# Binder variants against a four helix bundle protein

The target was a four helix bundle protein from Bacteroidota.

Target sequence: MHNFEKLLFWQKSIELAKEVYLICLDLPKDEKYGLISQIKRSAVSIPSNISEGAGRNNDREFYHFLGIANASSFELQTQLILTRELNLLHAERVNDLISKLNEIQRMIYTFKSNLKVKHKAGKSEI

Starting minibinder sequence: QLSDEELLAELERESEGNPEWTDLDIELLIKVADGEANEALKRFLVQRFAQYARHQAEETGVEEALAADEDWDGESAEELRARAQ

A model of the two together, with the target as the first chain:
């Protein structure tokens, strides 16, 4: 079983979700049931799927749940870009969040690749 | 405002049978991110993450995706065509 609490990208996803929640306070209240709700769900989905995958104690399942977390990260990125293009949030703040999100995406990708390499080595019994 | 015990009790009540995150779940997440949550609250957050992820997986057909996840085995359909040697 992976101790997901020690995984750096999980820790960063928690902090990102906090920052996303806080920036949503600056969005127009009219967006509460639309864009704000979608952004919050996408942001929470990232750490949720990392921890669920780790809790399965199965590298194949972990690999797949990390795929879901990664997909959620691109959904969040799209939603953040939309807030910038619609002038709902200051572009600099949005770009800072996207940069942190991209870091998480790269860390997930690297971790998934390492899981796949471990799996192939196990098949060859090395 | 709420003590850790009061917060946990409210979280347990609001989350029963409800996989969707509430404002109280967000308050918990922030408390954990700030390093201010006790172990019971951290454990609850993990359980909420699991509940949400499982609910999301049921709606998206994760079981079918896992069954078709040939990429994990290292022989996706595309890799199988390339390896058709």
């Amino acid at each position: 079983m992976h101790n997901f609490e020690k995984l750096l990208f999980w820790q960063k996803s928690i902090e990102l979700a906090k920052e996303v929640y806080l920036i949503c306070l600056d969005l127009p209240k009219d967006e509460k049931y639309g864009l704000i709700s979608q952004i919050k769900r996408s942001a929470v989905s990232i750490p949720s799927n990392i921890s669920e995958g780790a809790g399965r104690n199965n590298d194949r399942e972990f690999y797949h749940f990390l795929g879901i977390a990664n997909a959620s990260s691109f959904e969040l990125q799209t939603q953040l870009i939309l807030t910038r293009e619609l002038n709902l949030l200051h572009a600099e703040r949005v770009n800072d969040l996207i940069s942190k999100l991209n870091e998480i995406q790269r860390m997930i990708y690297t971790f998934k690749s390492n899981l796949k390499v471990k799996h192939k080595a196990g098949k060859s019994e090395i | 405002q709420l003590s850790d015990e009061e917060l946990l009790a409210e979280l347990e009540r609001e989350s029963e049978g409800n996989p969707e995150w509430t404002d109280l779940d967000i308050e918990l997440l922030i408390k954990v991110a700030d390093g201010e949550a006790n172990e019971a609250l951290k454990r609850f957050l993990v359980q909420r993450f699991a509940q949400y992820a499982r609910h999301q997986a049921e709606e998206t057909g994760v079981e079918e995706a896992l069954a078709a996840d040939e990429d994990w085995d290292g022989e996706s359909a595309e890799e199988l065509r390339a390896r058709a040697q």

All structures and binding effects below were model predictions, and experiments might show something different.

## 1. Asp71Met and Asp73Asn

These changes removed two negative charges from a loop of the starting binder, which could not be placed reliably on the target. The pair was worth a look because it left predicted binding about the same. The mutant's placement was also uncertain, so no contacts could explain the result. The starting design remained the running best.

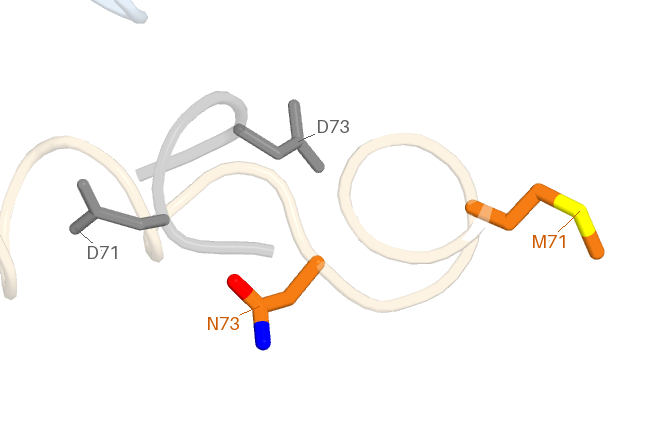
Asp71Met and Asp73Asn, with the old binder laid onto the new pose, old side chains in gray and new ones in orange; target residues, blue in close-ups, were too distant to draw. Dashes in these pictures mark polar contacts in a single prediction; only those that persist from model to model count as bonds in the text.

## 2. Leu29Ile and Asp69Glu

Leu29Ile moved a side-chain branch closer to the backbone in binder helix 2, and Asp69Glu lengthened an acidic loop residue. Neither original residue had contacts that could be assigned. Judged against the running best, the mutant's predicted hold on the target was looser. It too lacked a dependable binding mode, leaving the cause unclear, and both changes were dropped.

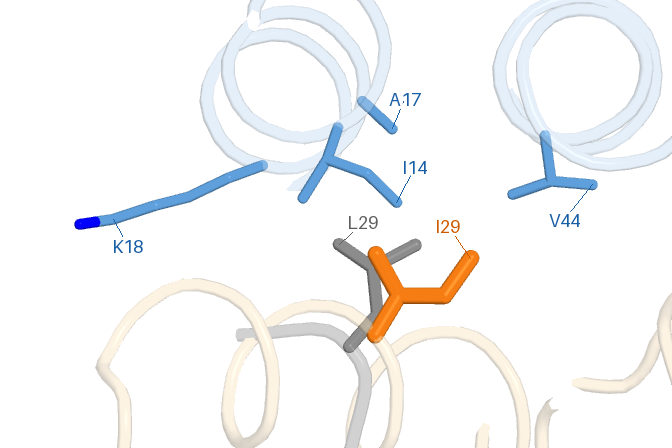
Leu29Ile, with target Ile14, Ala17, Lys18 and Val44.

## 3. Leu66Ile

Leu66, in helix 4 of the still unplaced binder, was exchanged for its isomer. Modelling Leu66Ile suggested far better binding to the target. The binder now had a defined position, with Ile66 resting against target Arg60, Glu61, His64 and Phe65 and making a backbone hydrogen bond to Arg60. Since leucine and isoleucine are alike in size and hydrophobicity, side-chain shape probably made the difference. This mutant became the running best.

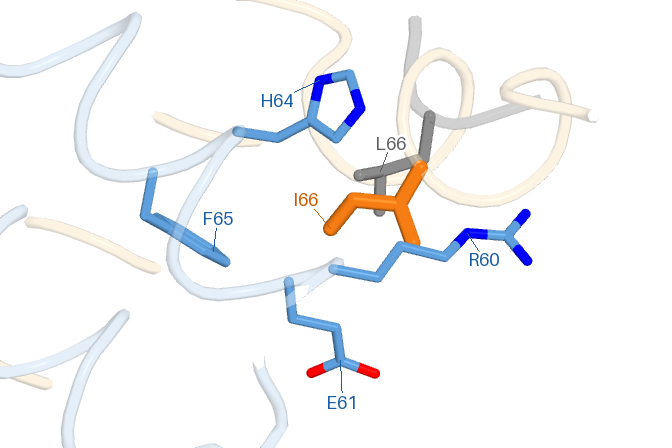
Leu66Ile, with target Arg60, Glu61, His64 and Phe65.

## 4. Ala65Leu and Trp72Tyr

Binder Ala65, in helix 4, only grazed target His64, whereas the loop residue Trp72 lay against target Asp59, Arg60, Tyr63, Lys116 and His119. With Ala65Leu and Trp72Tyr, predicted binding deteriorated sharply versus the running best. Neither new side chain kept a steady contact, and the binder shifted. Its Ala57 reached target Phe65, but its Val62 left target His64 and its Ile66 lost packing against target Arg60 and Phe65. Either added bulk at 65 or a smaller ring at 72 could have dislodged helix 4. Neither was kept.

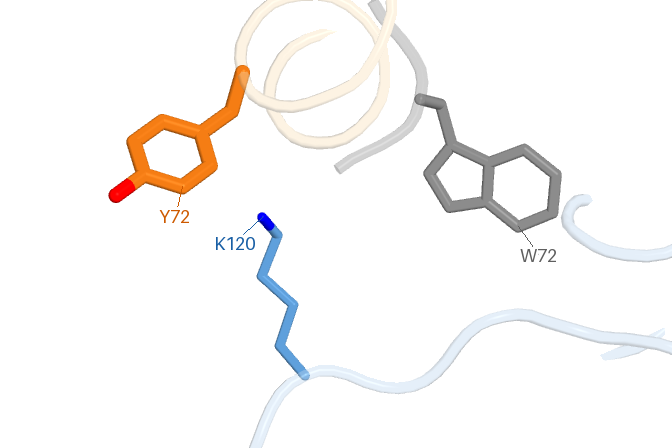
Trp72Tyr and target Lys120, with the old binder laid onto the new pose.

## 5. Val46Arg

Val46, in binder helix 3, made a nonpolar contact with target Phe4. With Val46Arg, the computed affinity of the binder for the target fell. Arginine still touched Phe4 and added a salt bridge to target Glu5. However, binder Tyr52 lost its hydrogen bond to the backbone of target Arg41, and binder Ile66 parted from target Phe65. The new charge pair may not have repaid the cost of ordering and desolvating a long side chain. Valine was retained.

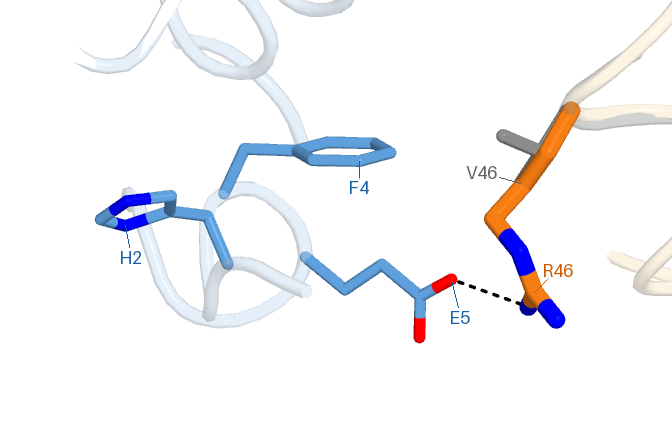
Val46Arg, with target His2, Phe4 and Glu5.

## 6. Ile30Tyr

Ile30, in binder helix 2, leaned on target Lys18. Binding after Ile30Tyr was predicted to be reduced. The larger side chain covered target Lys18, Tyr21 and Leu22, and packing was rearranged elsewhere. Hydrogen bonds from binder Tyr52 to the target Arg41 backbone and from binder Gln56 to target Asn49 disappeared. Accommodating the ring apparently disturbed the fit of helix 3, and the change was discarded.

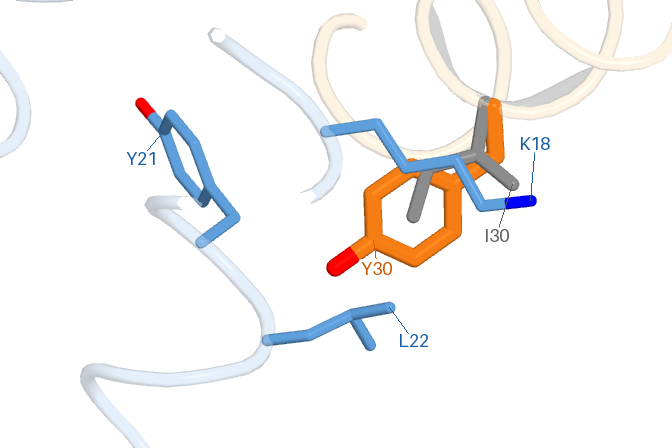
Ile30Tyr, with target Lys18, Tyr21 and Leu22.

## 7. Ile26Gly and Lys42Gln

Ile26, in binder helix 2, touched target Tyr21 and Lys40, while Lys42 in binder helix 3 had no lasting partner on the target. Ile26Gly with Lys42Gln merited attention because it improved predicted binding. Gly26 only brushed Tyr21, and Gln42 stayed out of contact. Binder Trp21 gained a hydrogen bond to target Tyr21, and binder Phe49 and Ala57 met target Val44 and Phe65, respectively, although other contacts lapsed, including binder Ile30 with target Lys18. Removing bulk may have let the binder settle differently, but neither change was tested alone. Both were carried forward with Leu66Ile.

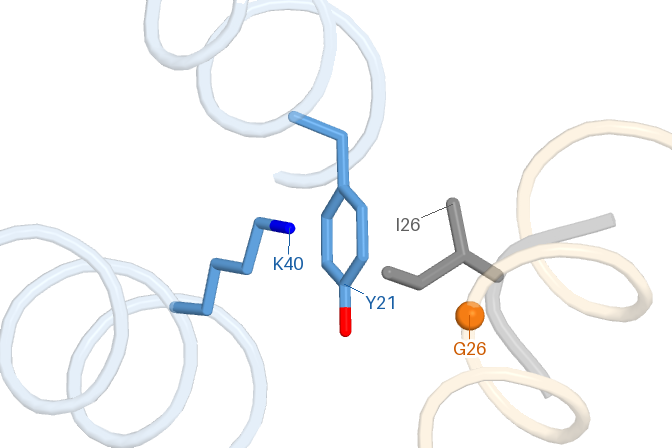
Ile26Gly, with target Tyr21 and Lys40.

## 8. Asp23Glu and Val62Lys

Asp23, in binder helix 2, made marginal contact with target Lys32, and Val62, in binder helix 4, sat against target His64, Phe65 and Ile68. Compared with the running best, the mutant carrying Asp23Glu and Val62Lys had a looser modelled grip. Neither replacement engaged the target steadily, and binder Tyr52, Gln56 and Ala57 lost contacts with target Ser45, Asn49 and Phe65, respectively. A charged lysine probably suited the largely nonpolar patch poorly, though Glu23 may have contributed. Both changes were dropped.

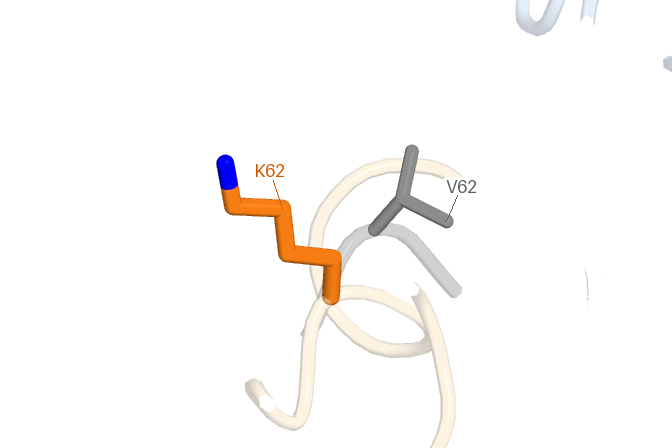
Val62Lys, with the old binder laid onto the new pose and no target residue near enough to draw.

## 9. Glu63Tyr

Glu63, in binder helix 4, formed a salt bridge with target Arg56. The calculation for Glu63Tyr suggested better binding. Tyrosine lay against target Phe65, and the following binder loop found new partners: its Asp69 paired with target Arg60, and its Trp72 reached target Asn58 and Glu61. Aromatic packing and these loop contacts seemingly outweighed the loss of the old salt bridge and of backbone hydrogen bonds from binder Ile66 and Ala67 to target Arg60. The change joined the running best.

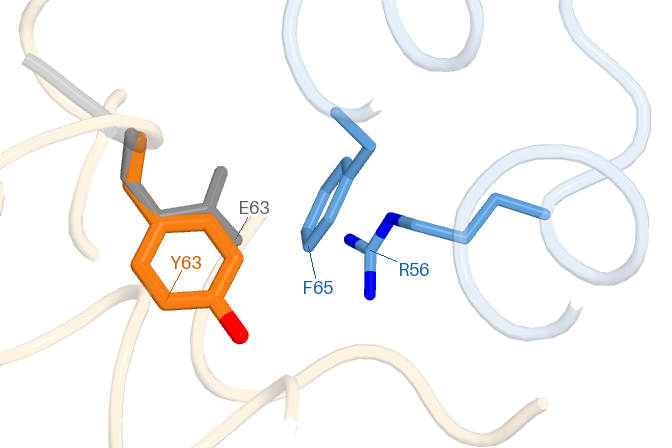
Glu63Tyr, with target Arg56 and Phe65.

## 10. Arg83His

Arg83, in a loop near the binder's C terminus, made a salt bridge with target Glu61 but also lay near the like charge of target Arg56. Under Arg83His, predicted binding declined relative to the running best. Histidine offered Glu61 only a hydrogen bond. The backbone bonds to target Arg60 returned, while the loop contacts gained in mutant 9 vanished. The salt bridge thus appeared to be worth more than relief from repulsion, and arginine stayed.

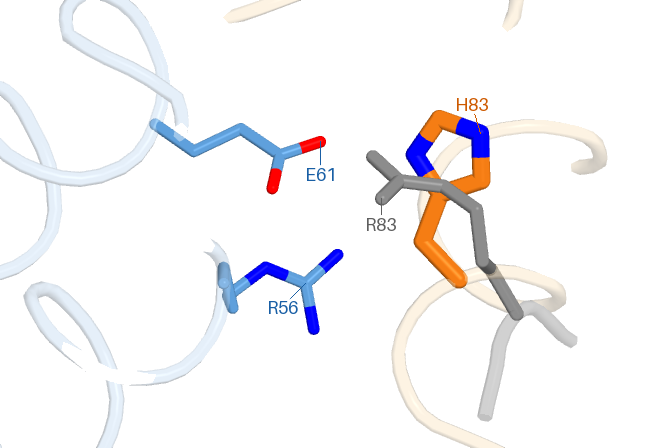
Arg83His, with target Arg56 and Glu61.

## 11. Gln56Asn and Ile66Lys

Gln56, in binder helix 3, hydrogen-bonded to target Ser45 and Asn49, and binder Ile66 contacted target Glu61 and His64. With Gln56Asn and Ile66Lys, the expected affinity fell steeply. The shorter amide bonded to target Arg41 instead, and Lys66 found no stable partner. The binder moved, bringing its Asp71 to target Tyr63 and Lys116 and pulling its Val62 off target His64, Phe65 and Ile68. Shorter polar reach, lost hydrophobic packing or both could have been responsible. Neither change was kept.

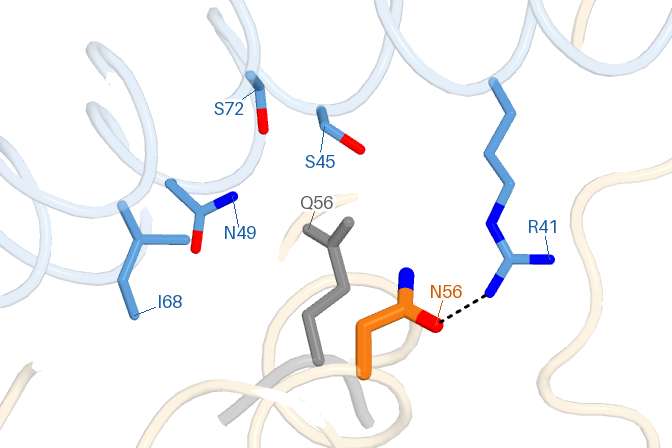
Gln56Asn, with target Arg41, Ser45, Asn49, Ile68 and Ser72.

## 12. Ile66Ala and Gln85Arg

Binder Ile66, next to target Glu61 and His64, was shortened to alanine, and the binder's terminal Gln85, which had no steady target contact, became arginine. Binding after these changes was computed to be reduced. Ala66 still touched His64 and made a backbone hydrogen bond to target Arg60 but no longer reached Glu61, while Arg85 remained free. Binder Val62 lost target Phe65, and binder Asp69 traded target Arg60 for Lys116. Thinner packing along helix 4 was a plausible cause, although the changes were not separated. Both were discarded.

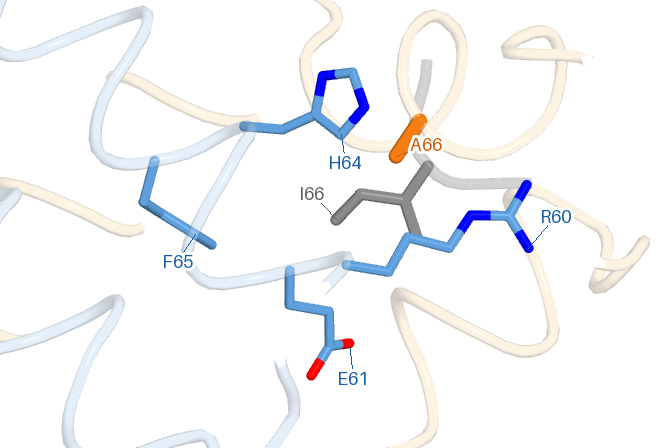
Ile66Ala, with target Arg60, Glu61, His64 and Phe65.

## 13. Ala53Gly

Ala53, in binder helix 3, nestled against target Ser48, Asn49 and Glu52. Ala53Gly was of interest because it greatly impaired predicted binding. Glycine made only glancing contact with those residues and with target Phe65. Removing the methyl group probably left a gap at the interface and may also have made the helix less stable. Alanine was retained.

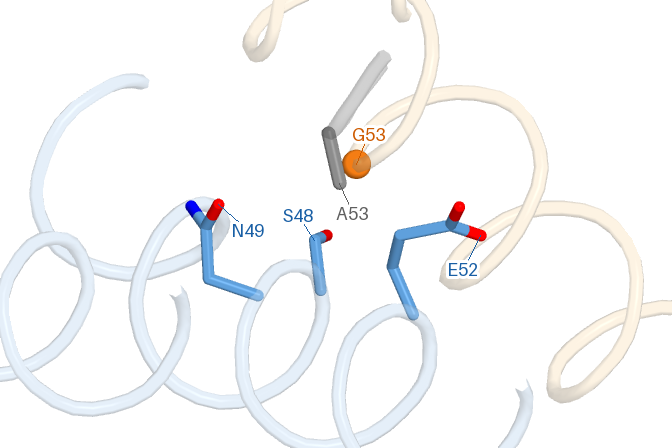
Ala53Gly, with target Ser48, Asn49 and Glu52.

## 14. Ala53Tyr

The same binder alanine, facing target Ser48, Asn49 and Glu52, was replaced by tyrosine. Judged against the running best, this mutant's predicted hold was far looser. The binder could no longer be positioned with confidence, and the change was dropped. Together with the glycine result, this suggested a snug site that needed a methyl group but had no room for a ring.

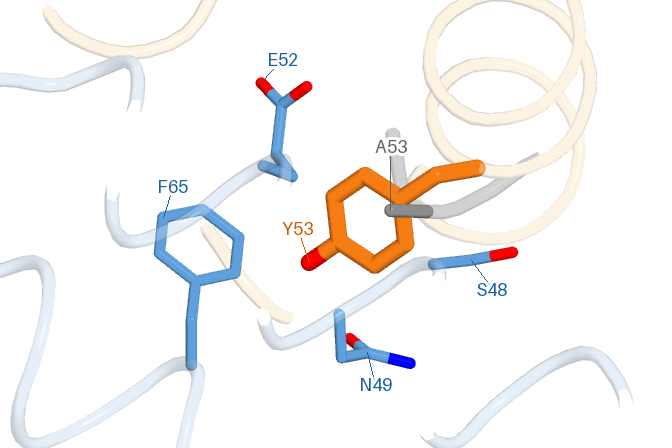
Ala53Tyr, with target Ser48, Asn49, Glu52 and Phe65.

## 15. Gln85Trp

Gln85, the binder's last residue, had no persistent contact with the target. Modelling Gln85Trp suggested essentially unchanged binding. Tryptophan nevertheless lay against target Phe4, Glu52, Gly55 and Arg56 and hydrogen-bonded to Glu52. Meanwhile, binder Val62 left target His64 and binder Trp72 left target Glu61. These losses, or the cost of fixing a flexible terminus in place, may have cancelled the gain. Glutamine was kept.

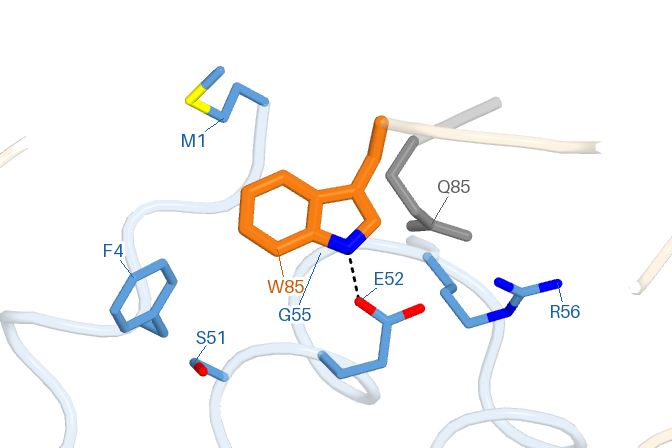
Gln85Trp, with target Met1, Phe4, Ser51, Glu52, Gly55 and Arg56.

## 16. Gly26Glu and Trp72Phe

Binder Gly26 skimmed target Tyr21, and binder Trp72 rested on target Asn58, Arg60 and Glu61. With Gly26Glu and Trp72Phe, predicted binding held roughly steady versus the running best. Glu26 touched target Tyr21 and formed a salt bridge with target Lys40, binder Leu29 and Ile30 gained packing, and Phe72 kept the partners of tryptophan. Both positions may have been tolerant, or the effects may have offset each other. The running best was unchanged.

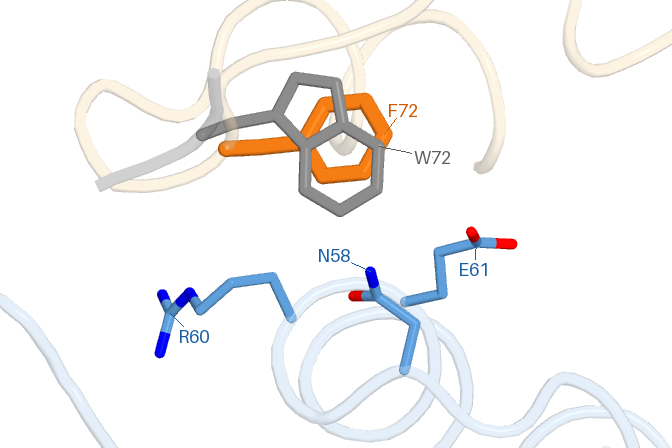
Trp72Phe, with target Asn58, Arg60 and Glu61.

## 17. Phe49Tyr

Phe49, in binder helix 3, sat among target Trp10, Ile14, Val44, Pro47 and Ser48. With Phe49Tyr, the modelled affinity fell. Tyrosine kept Ile14, Val44 and Ser48 but lost Trp10 and Pro47, and binder Leu29 separated from target Ala17. The added hydroxyl was probably too polar or too bulky for this mostly hydrophobic site. Phenylalanine stayed.

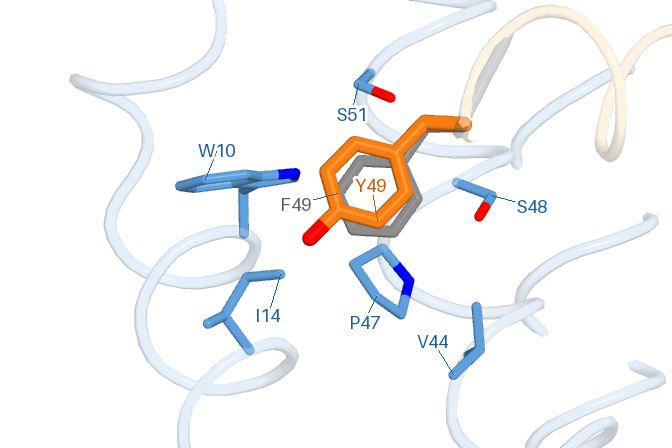
Phe49Tyr, with target Trp10, Ile14, Val44, Pro47, Ser48 and Ser51.

## The final design and the target's preferences

Mutant 9, which carried Ile26Gly, Lys42Gln, Glu63Tyr and Leu66Ile, was the best overall. It was predicted to bind far better than the starting design, through a confidently modelled interface.

Final sequence: QLSDEELLAELERESEGNPEWTDLDGELLIKVADGEANEALQRFLVQRFAQYARHQAEETGVYEAIAADEDWDGESAEELRARAQ

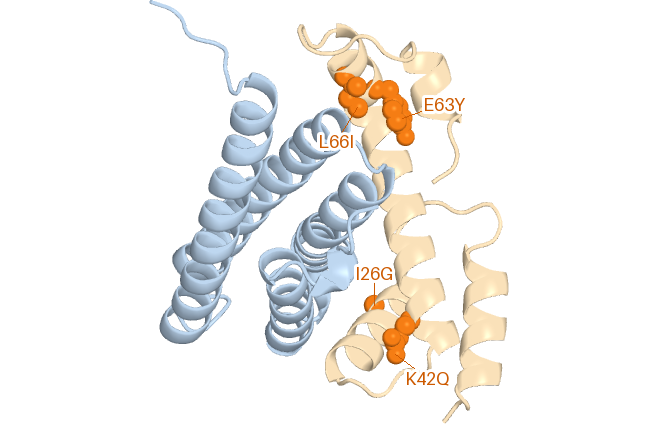
The final complex, with the target in pale blue, the binder in pale orange and the side chains that differed from the start as orange spheres.

The predictions favored an interface carried by binder helices 3 and 4. In helix 3, they preferred valine at 46 beside target Phe4, phenylalanine at 49 in the site around target Trp10 and Pro47, and especially alanine at 53 against target Ser48, Asn49 and Glu52. In helix 4, they preferred isoleucine at 66 against target Glu61 and His64, and tyrosine at 63 against target Phe65. Paired changes suggested, less firmly, a nonpolar residue at binder position 62 and an amide at 56 long enough to reach target Ser45 and Asn49.

Around this core, the predictions favored arginine at binder position 83 opposite target Glu61, and were compatible with tryptophan or phenylalanine at 72 and glycine or glutamate at 26 in the combinations tried. They argued against glycine or a bulky ring at 53, a hydroxyl on the ring at 49 and, with less certainty, lysine at 62 or 66. Larger side chains at binder positions 30, 46 and 85 that added contacts while displacing existing ones brought no predicted gain.